The target is an antibiotic biosynthesis monooxygenase from Actinomycetes.

Target sequence: MIVRLWRAAVLTGQELEYDAFARDVSQPMFEQQEGFRGVMFSRSGERCLVITLWADQASLETLAASPRYHETVKRISALIQPETTTEVYEVQGGNLTGTSRTG

Starting binder sequence: MKAKELKKEIVDNLEVEDEEDREGLKEMIDSILNGVPESVAMAILKVIREKAREGKKAEALEDLVVLARMEGGFPKEEAEKLKEKIEKNQ

Structure prediction before any mutation:
Amino acid sequence: MIVRLWRAAVLTGQELEYDAFARDVSQPMFEQQEGFRGVMFSRSGERCLVITLWADQASLETLAASPRYHETVKRISALIQPETTTEVYEVQGGNLTGTSRTG
Amino acid sequence: MKAKELKKEIVDNLEVEDEEDREGLKEMIDSILNGVPESVAMAILKVIREKAREGKKAEALEDLVVLARMEGGFPKEEAEKLKEKIEKNQ
């Protein structure tokens, strides 16, 4: 399993638009991808951390080749500051526990 | 296919003749290659190449500019200036 960490800063005053975009555009885009395992959208003020989970590296490559991913990235780029970072890690172990929220 | 070969194909299919602009495009592509695992970068770049091959030059250039920033951390203002320069020189 692969974890992808994406970090950015939302443009001042665009926080609600960003949150709506994440909910209404980014999340459905991720959920339709083969090998998708989960997403968490999180913020500390303007600082965003998006965590996505993928079955394997091939699933991440399929995401990267997805036209919907490319279009989503182009659209979100208007809501964030220029600097972003992406980190990719192979999951070595662990689990998620507790009761999932219902959608 | 090697990353060097794919990089050359993208620049060639965008039909950019100015050497400074060609170097700027190569730098944006390099930012993607260095910003994510190579196989992921290659997957991104192959999509951009196919758009350029299909004659969708403006769309391929826009994708490259955005993805160089978003996946590679390439400076936004520098990328946008290069895009504008290329589009005026079509």

Nothing here is measured in a laboratory: all structures and outcomes are computed predictions.

Q: Binder S39 hydrogen-bonds to target Q57 and E61, while binder E59 has no steady partner on the target. What does S39R/E59W do?

A: The mutant is predicted to bind far worse than the starting design. It cannot be placed reliably on the target. Arginine may be too long to replace serine's close hydrogen bonds, though either swap could be responsible.

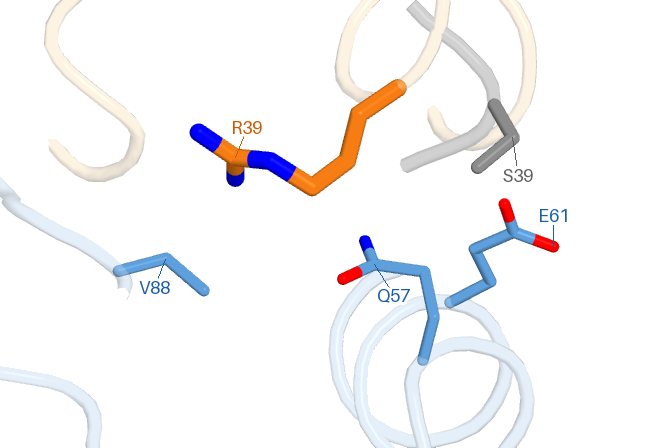
S39R beside target Q57, E61 and V88, with the old side chain gray, the new one orange and target residues blue. The close-ups each come from a single predicted structure, whose polar contacts are dashed; the text goes by what most predictions agree on, which may be fewer bonds.

Q: In binder helix 4, L67 rests against target H70 and V73, and M70 against target W6, V73, S77, I80 and T84. How does L67V/M70G fare?

A: By the score it is far inferior, and no dependable complex emerges. Both swaps remove nonpolar surface, and glycine may also loosen the helix, but their effects cannot be separated.

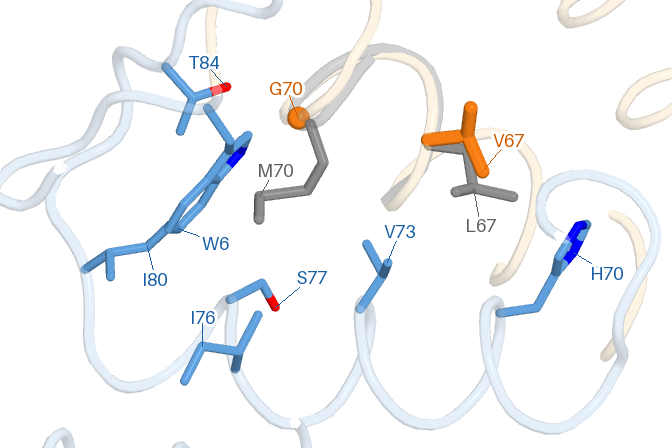
L67V/M70G laid onto the earlier design's pose, near target W6, H70, V73 and I80.

Q: Besides those side-chain contacts, binder M70 makes a backbone hydrogen bond to target T84. What about M70R alone?

A: Predicted binding is far worse, and the binder's placement is uncertain. Arginine is long and flexible like methionine, so the likely trouble is burying its charge in a largely nonpolar pocket.

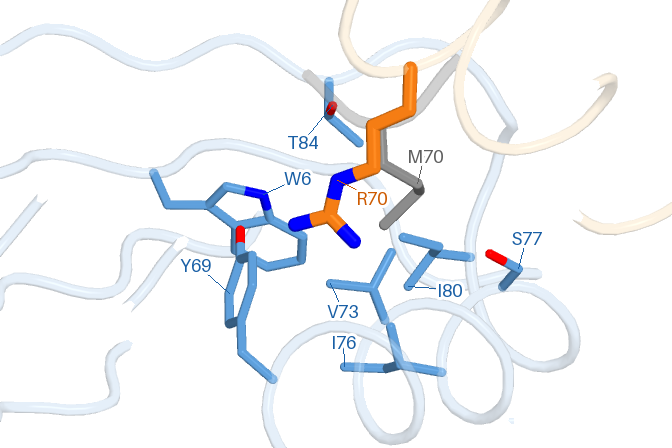
M70R among target W6, V73, I76 and I80.

Q: Binder P37, in the loop before helix 3, touches target V88. What follows from P37Y?

A: This mutant is inferior by the score. With no trustworthy docking arrangement, its contacts are unknown. Proline's compact, rigid ring may hold the loop in a shape that tyrosine does not.

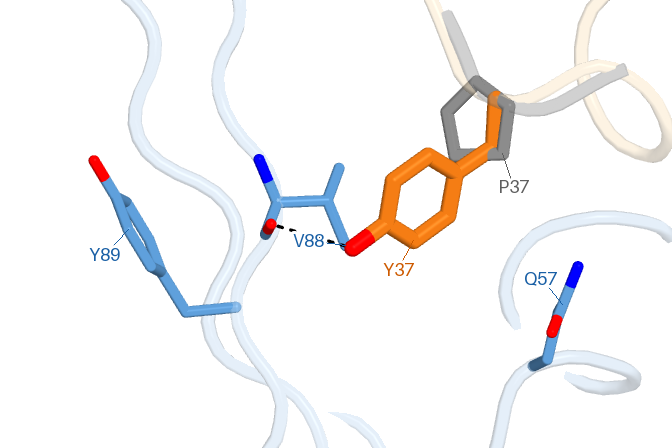
P37Y near target Q57, V88 and Y89.

Q: Binder V36, in the same loop, leans on target T86, while binder E87 in helix 5 makes no lasting target contact. How does V36N/E87K compare with the start?

A: It is predicted to bind better and becomes the best design so far, carrying both swaps forward. Binder N36 only grazes target T86, K87 finds no steady partner, and binder M70 loses its packing against target W6 and T84. These contacts do not explain the gain, and neither swap can take the credit alone.

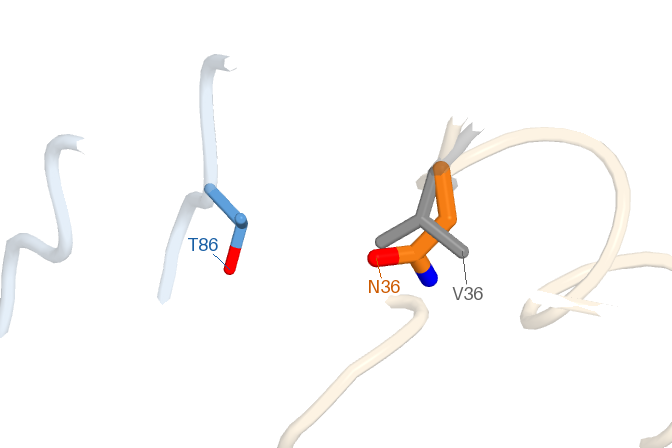
V36N next to target T86.

Q: Binder A43, on helix 3, sits against target E61 and A64. What happens with A43E?

A: The mutant is superior by the score, so E43 joins the best design so far. It keeps both contacts and reaches target A65. Elsewhere, binder M70 regains target W6 and adds a backbone hydrogen bond to it, while binder R69 loses packing against target S77. Because target E61 is also negative, reach is a likelier explanation than charge.

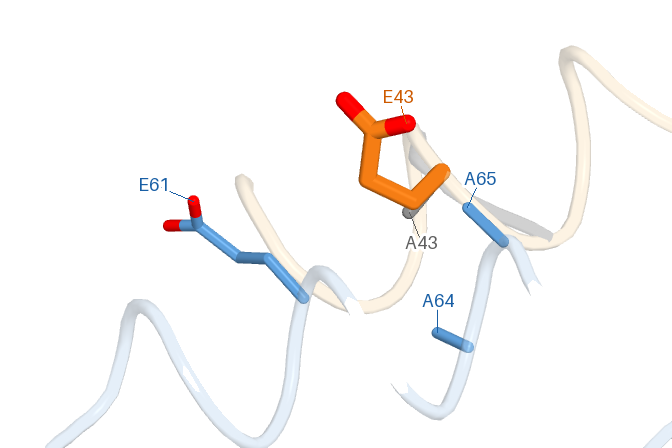
A43E facing target E61, A64 and A65.

Q: Binder L67 lies against target H70 and V73. What does L67F bring?

A: Better predicted binding, and F67 is kept in the best design so far. The ring touches the same two residues, while binder R69 gives up hydrogen bonds to the backbone of target Q81 and P82. A broad aromatic face probably covers this stretch of target helix more fully than leucine.

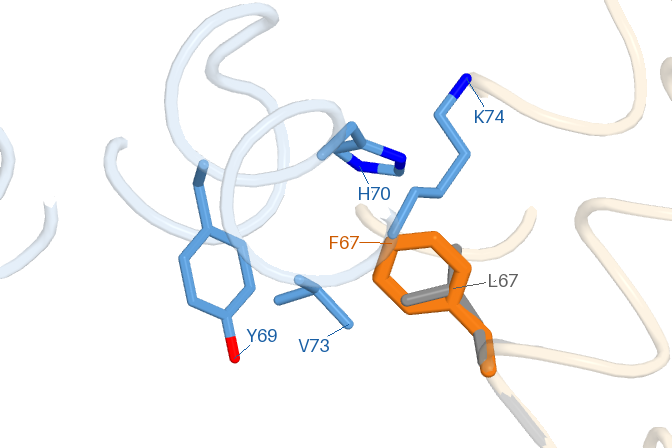
L67F alongside target Y69, H70, V73 and K74.

Q: Binder E43 now spans target E61, A64 and A65. How does E43V do?

A: It is far inferior by the score. Valine touches the same three residues, but binder V47 loses target A65, and binder E71 no longer nestles against target Y69. A short side chain branching close to the backbone may suit this helical site poorly and disturb its neighbours.

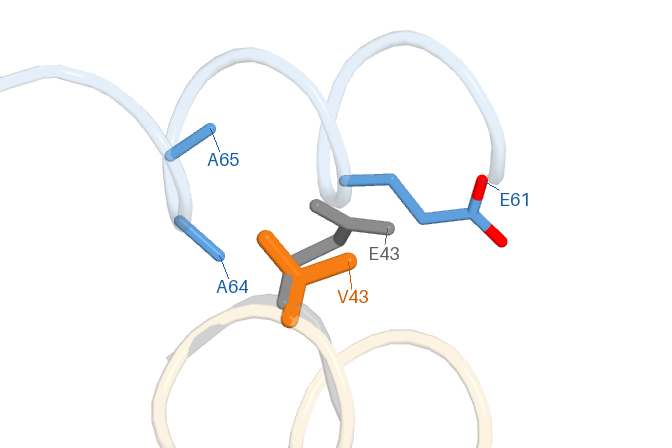
E43V beside target E61, A64 and A65.

Q: Binder V66, on helix 4, presses against target K74. What is the effect of V66N?

A: The mutant is predicted to bind far worse. Asparagine still meets target K74, but binder D63 shifts its packing from that lysine to target H70. A polar amide is probably a poor substitute for valine against lysine's hydrocarbon stem.

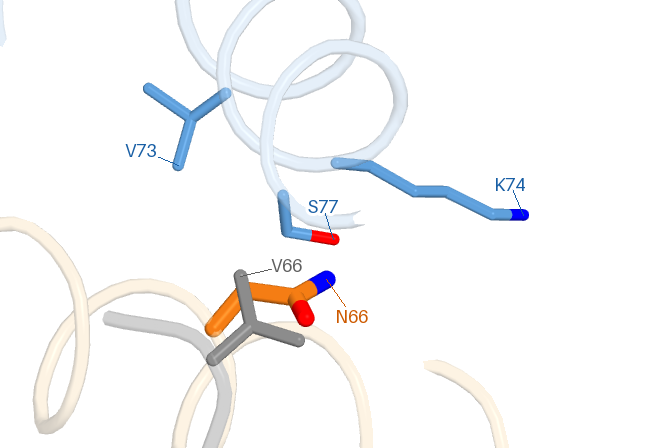
V66N with target V73, K74 and S77.

Q: On helix 3, binder V47 contacts target A65 and H70. Where does V47F lead?

A: To worse predicted binding. Phenylalanine keeps target H70 but trades A65 for P67, and binder D63 stops packing against target K74. The ring may be too large for the space valine occupies.

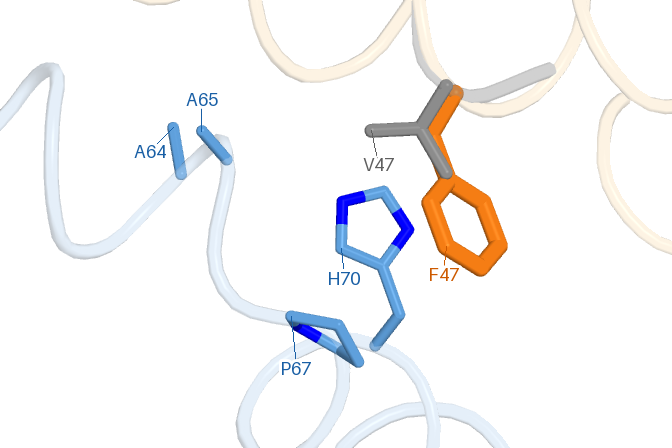
V47F near target A65, P67 and H70.

Q: Binder R69 hydrogen-bonds to the backbone of target S77 and I80, touches P82 and has a backbone hydrogen bond to T84. What does R69L do?

A: By the score, this mutant is far inferior. No reliable bound position is found. Leucine's side chain cannot donate hydrogen bonds, so it probably forfeits arginine's hold on the backbone where the target helix runs into a loop.

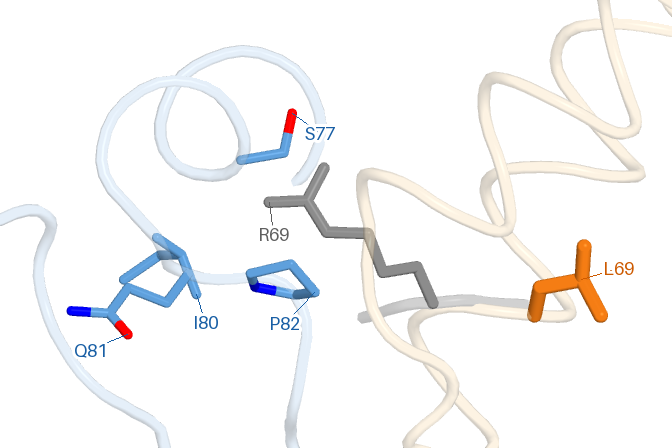
R69L laid onto the earlier design's pose, with target S77, I80, Q81 and P82.

Q: Binder G73, in a loop, just brushes target T84. How does G73H turn out?

A: Binding is predicted to be far worse. Histidine reaches target E83 and hydrogen-bonds to the backbone of T84, but binder R69 loses its own bond to T84, and binder M70 loses both interactions with target W6. The new contacts seem to displace more valuable ones.

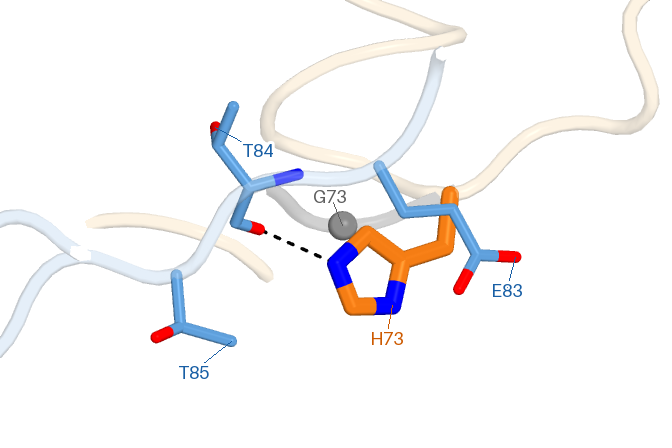
G73H by target E83, T84 and T85.

Q: Back at binder V47, which touches target A65 and H70, what comes of V47L?

A: A far inferior mutant by the score. Leucine touches the same two residues, so the contacts do not explain the drop. Taken with V47F, it suggests that valine's compact shape matters, although the penalty does not simply grow with size.

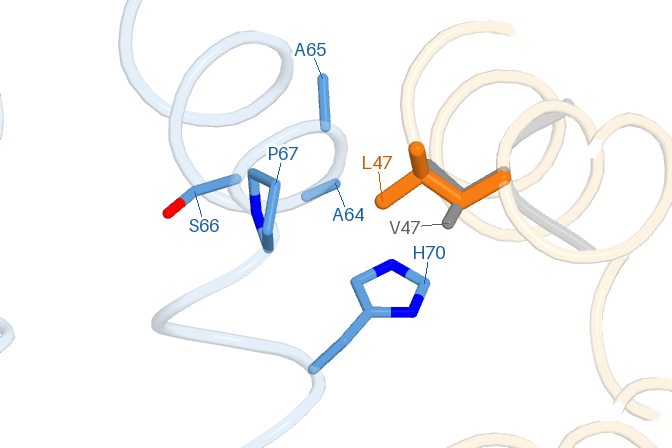
V47L among target A64, A65, P67 and H70.

Q: Binder E43 covers target E61, A64 and A65, and binder M70 sits among target W6, V73, I76, S77 and I80. What about E43A/M70F?

A: The pair is predicted to bind far worse. Alanine loses target A65. Phenylalanine loses target S77, its backbone hydrogen bond goes to T84 instead of W6, and binder E71 loses packing against target Y69. A rigid ring may fit the pocket less well, but E43A also undoes an earlier gain, so the blame cannot be assigned.

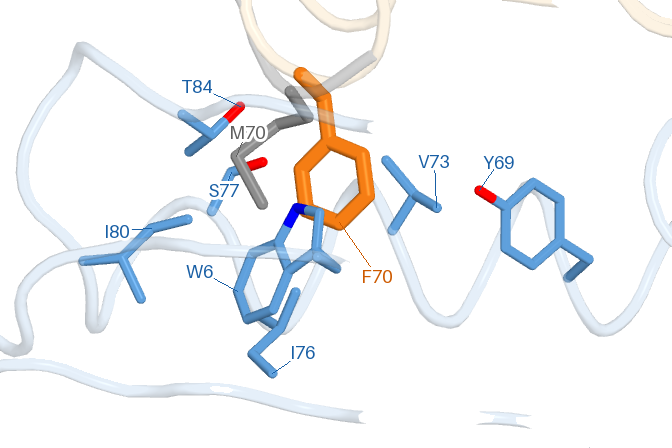
M70F surrounded by target W6, V73, I76, S77 and I80.

Q: Binder V47 meets target A65 and H70. Binder E71 forms a salt bridge with target R4, a hydrogen bond with Y69 and a backbone hydrogen bond with T86. How does V47H/E71L fare?

A: The score marks it as far inferior. Histidine hydrogen-bonds to target H70 but loses A65, while leucine only skims target R4, Y69, T84 and T86. Losing glutamate's polar network is a plausible cause, though the other swaps at binder position 47 suggest histidine could also be costly.

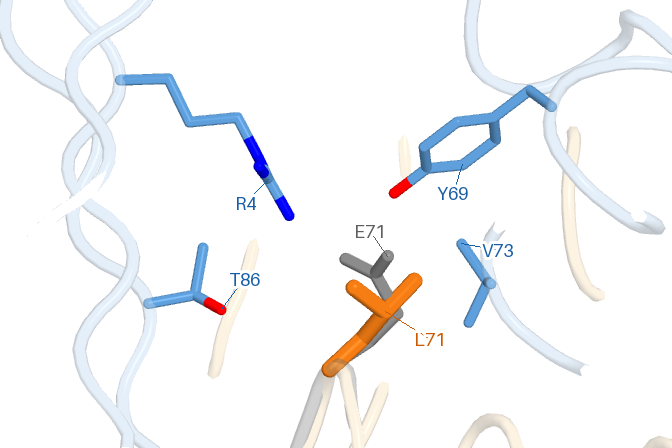
E71L near target R4, Y69, V73 and T86.

Q: Binder V66 has target K74 as its partner. What does V66L change?

A: Predicted binding becomes far worse. Leucine adds target V73, and binder R69 gains hydrogen bonds to the target loop, but binder M70 loses target W6 and binder D63 no longer packs against target K74. The extra bulk may nudge helix 4 out of its seat.

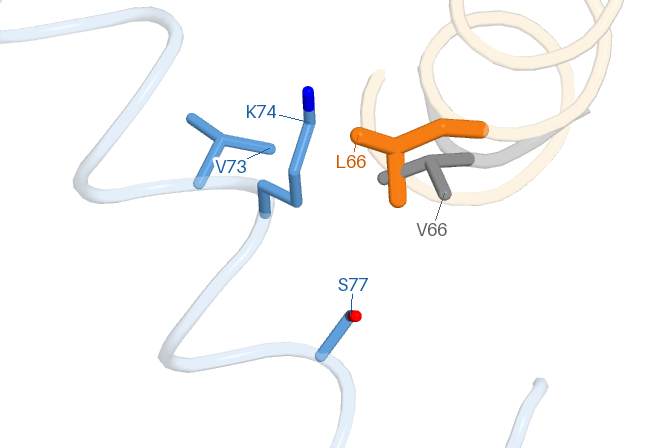
V66L against target V73, K74 and S77.

Q: Binder E43 lies along target E61, A64 and A65. What happens when E43K reverses its charge?

A: The mutant is about level by the score, and E43 stays. Lysine touches the same three residues. Since opposite charges do equally well, while alanine and valine trail, a long, flexible side chain seems to matter more than the sign of its charge.

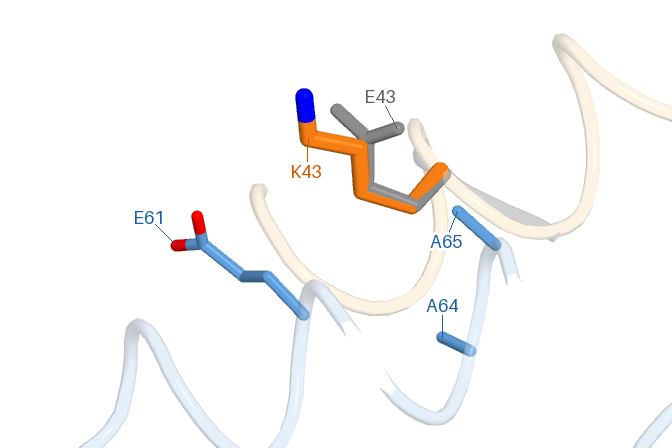
E43K next to target E61, A64 and A65.

The best design overall carries V36N/A43E/L67F/E87K. It is predicted to bind far better than the start, and its interface is modelled with confidence.

Final binder sequence: MKAKELKKEIVDNLEVEDEEDREGLKEMIDSILNGNPESVAMEILKVIREKAREGKKAEALEDLVVFARMEGGFPKEEAEKLKEKIKKNQ

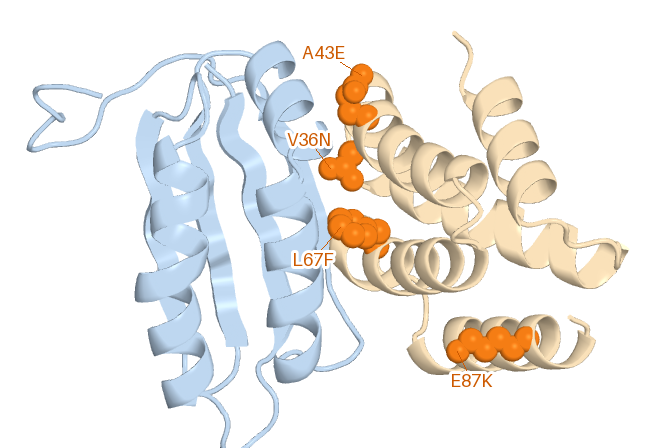
The whole final complex, with the target pale blue, the binder pale orange and side chains that differ from the start as orange spheres.

The predictions favor a binder that engages this target through helices 3 and 4. On helix 4, they favor flexible, nonpolar M70 in the pocket lined by target W6, V73, I76 and I80, aromatic F67 over target H70 and V73, and compact V66 against target K74. Polar anchors flank the pocket: binder R69 holds the target backbone at S77 and I80, and binder E71 pairs with target R4 and Y69, though E71 is never tested alone.

On helix 3, they favor a long side chain of either charge at position 43 and valine at 47, with proline at 37 in the preceding loop. Support for binder S39, N36 and K87 comes only from paired swaps.

The changes to avoid, by these predictions, are extra bulk at binder positions 37, 47, 66 and 73, a polar amide at 66, a short side chain at 43, a buried charge at 70 and the loss of hydrogen-bond donors at 69. A new contact is worth judging together with whatever it displaces elsewhere on the target.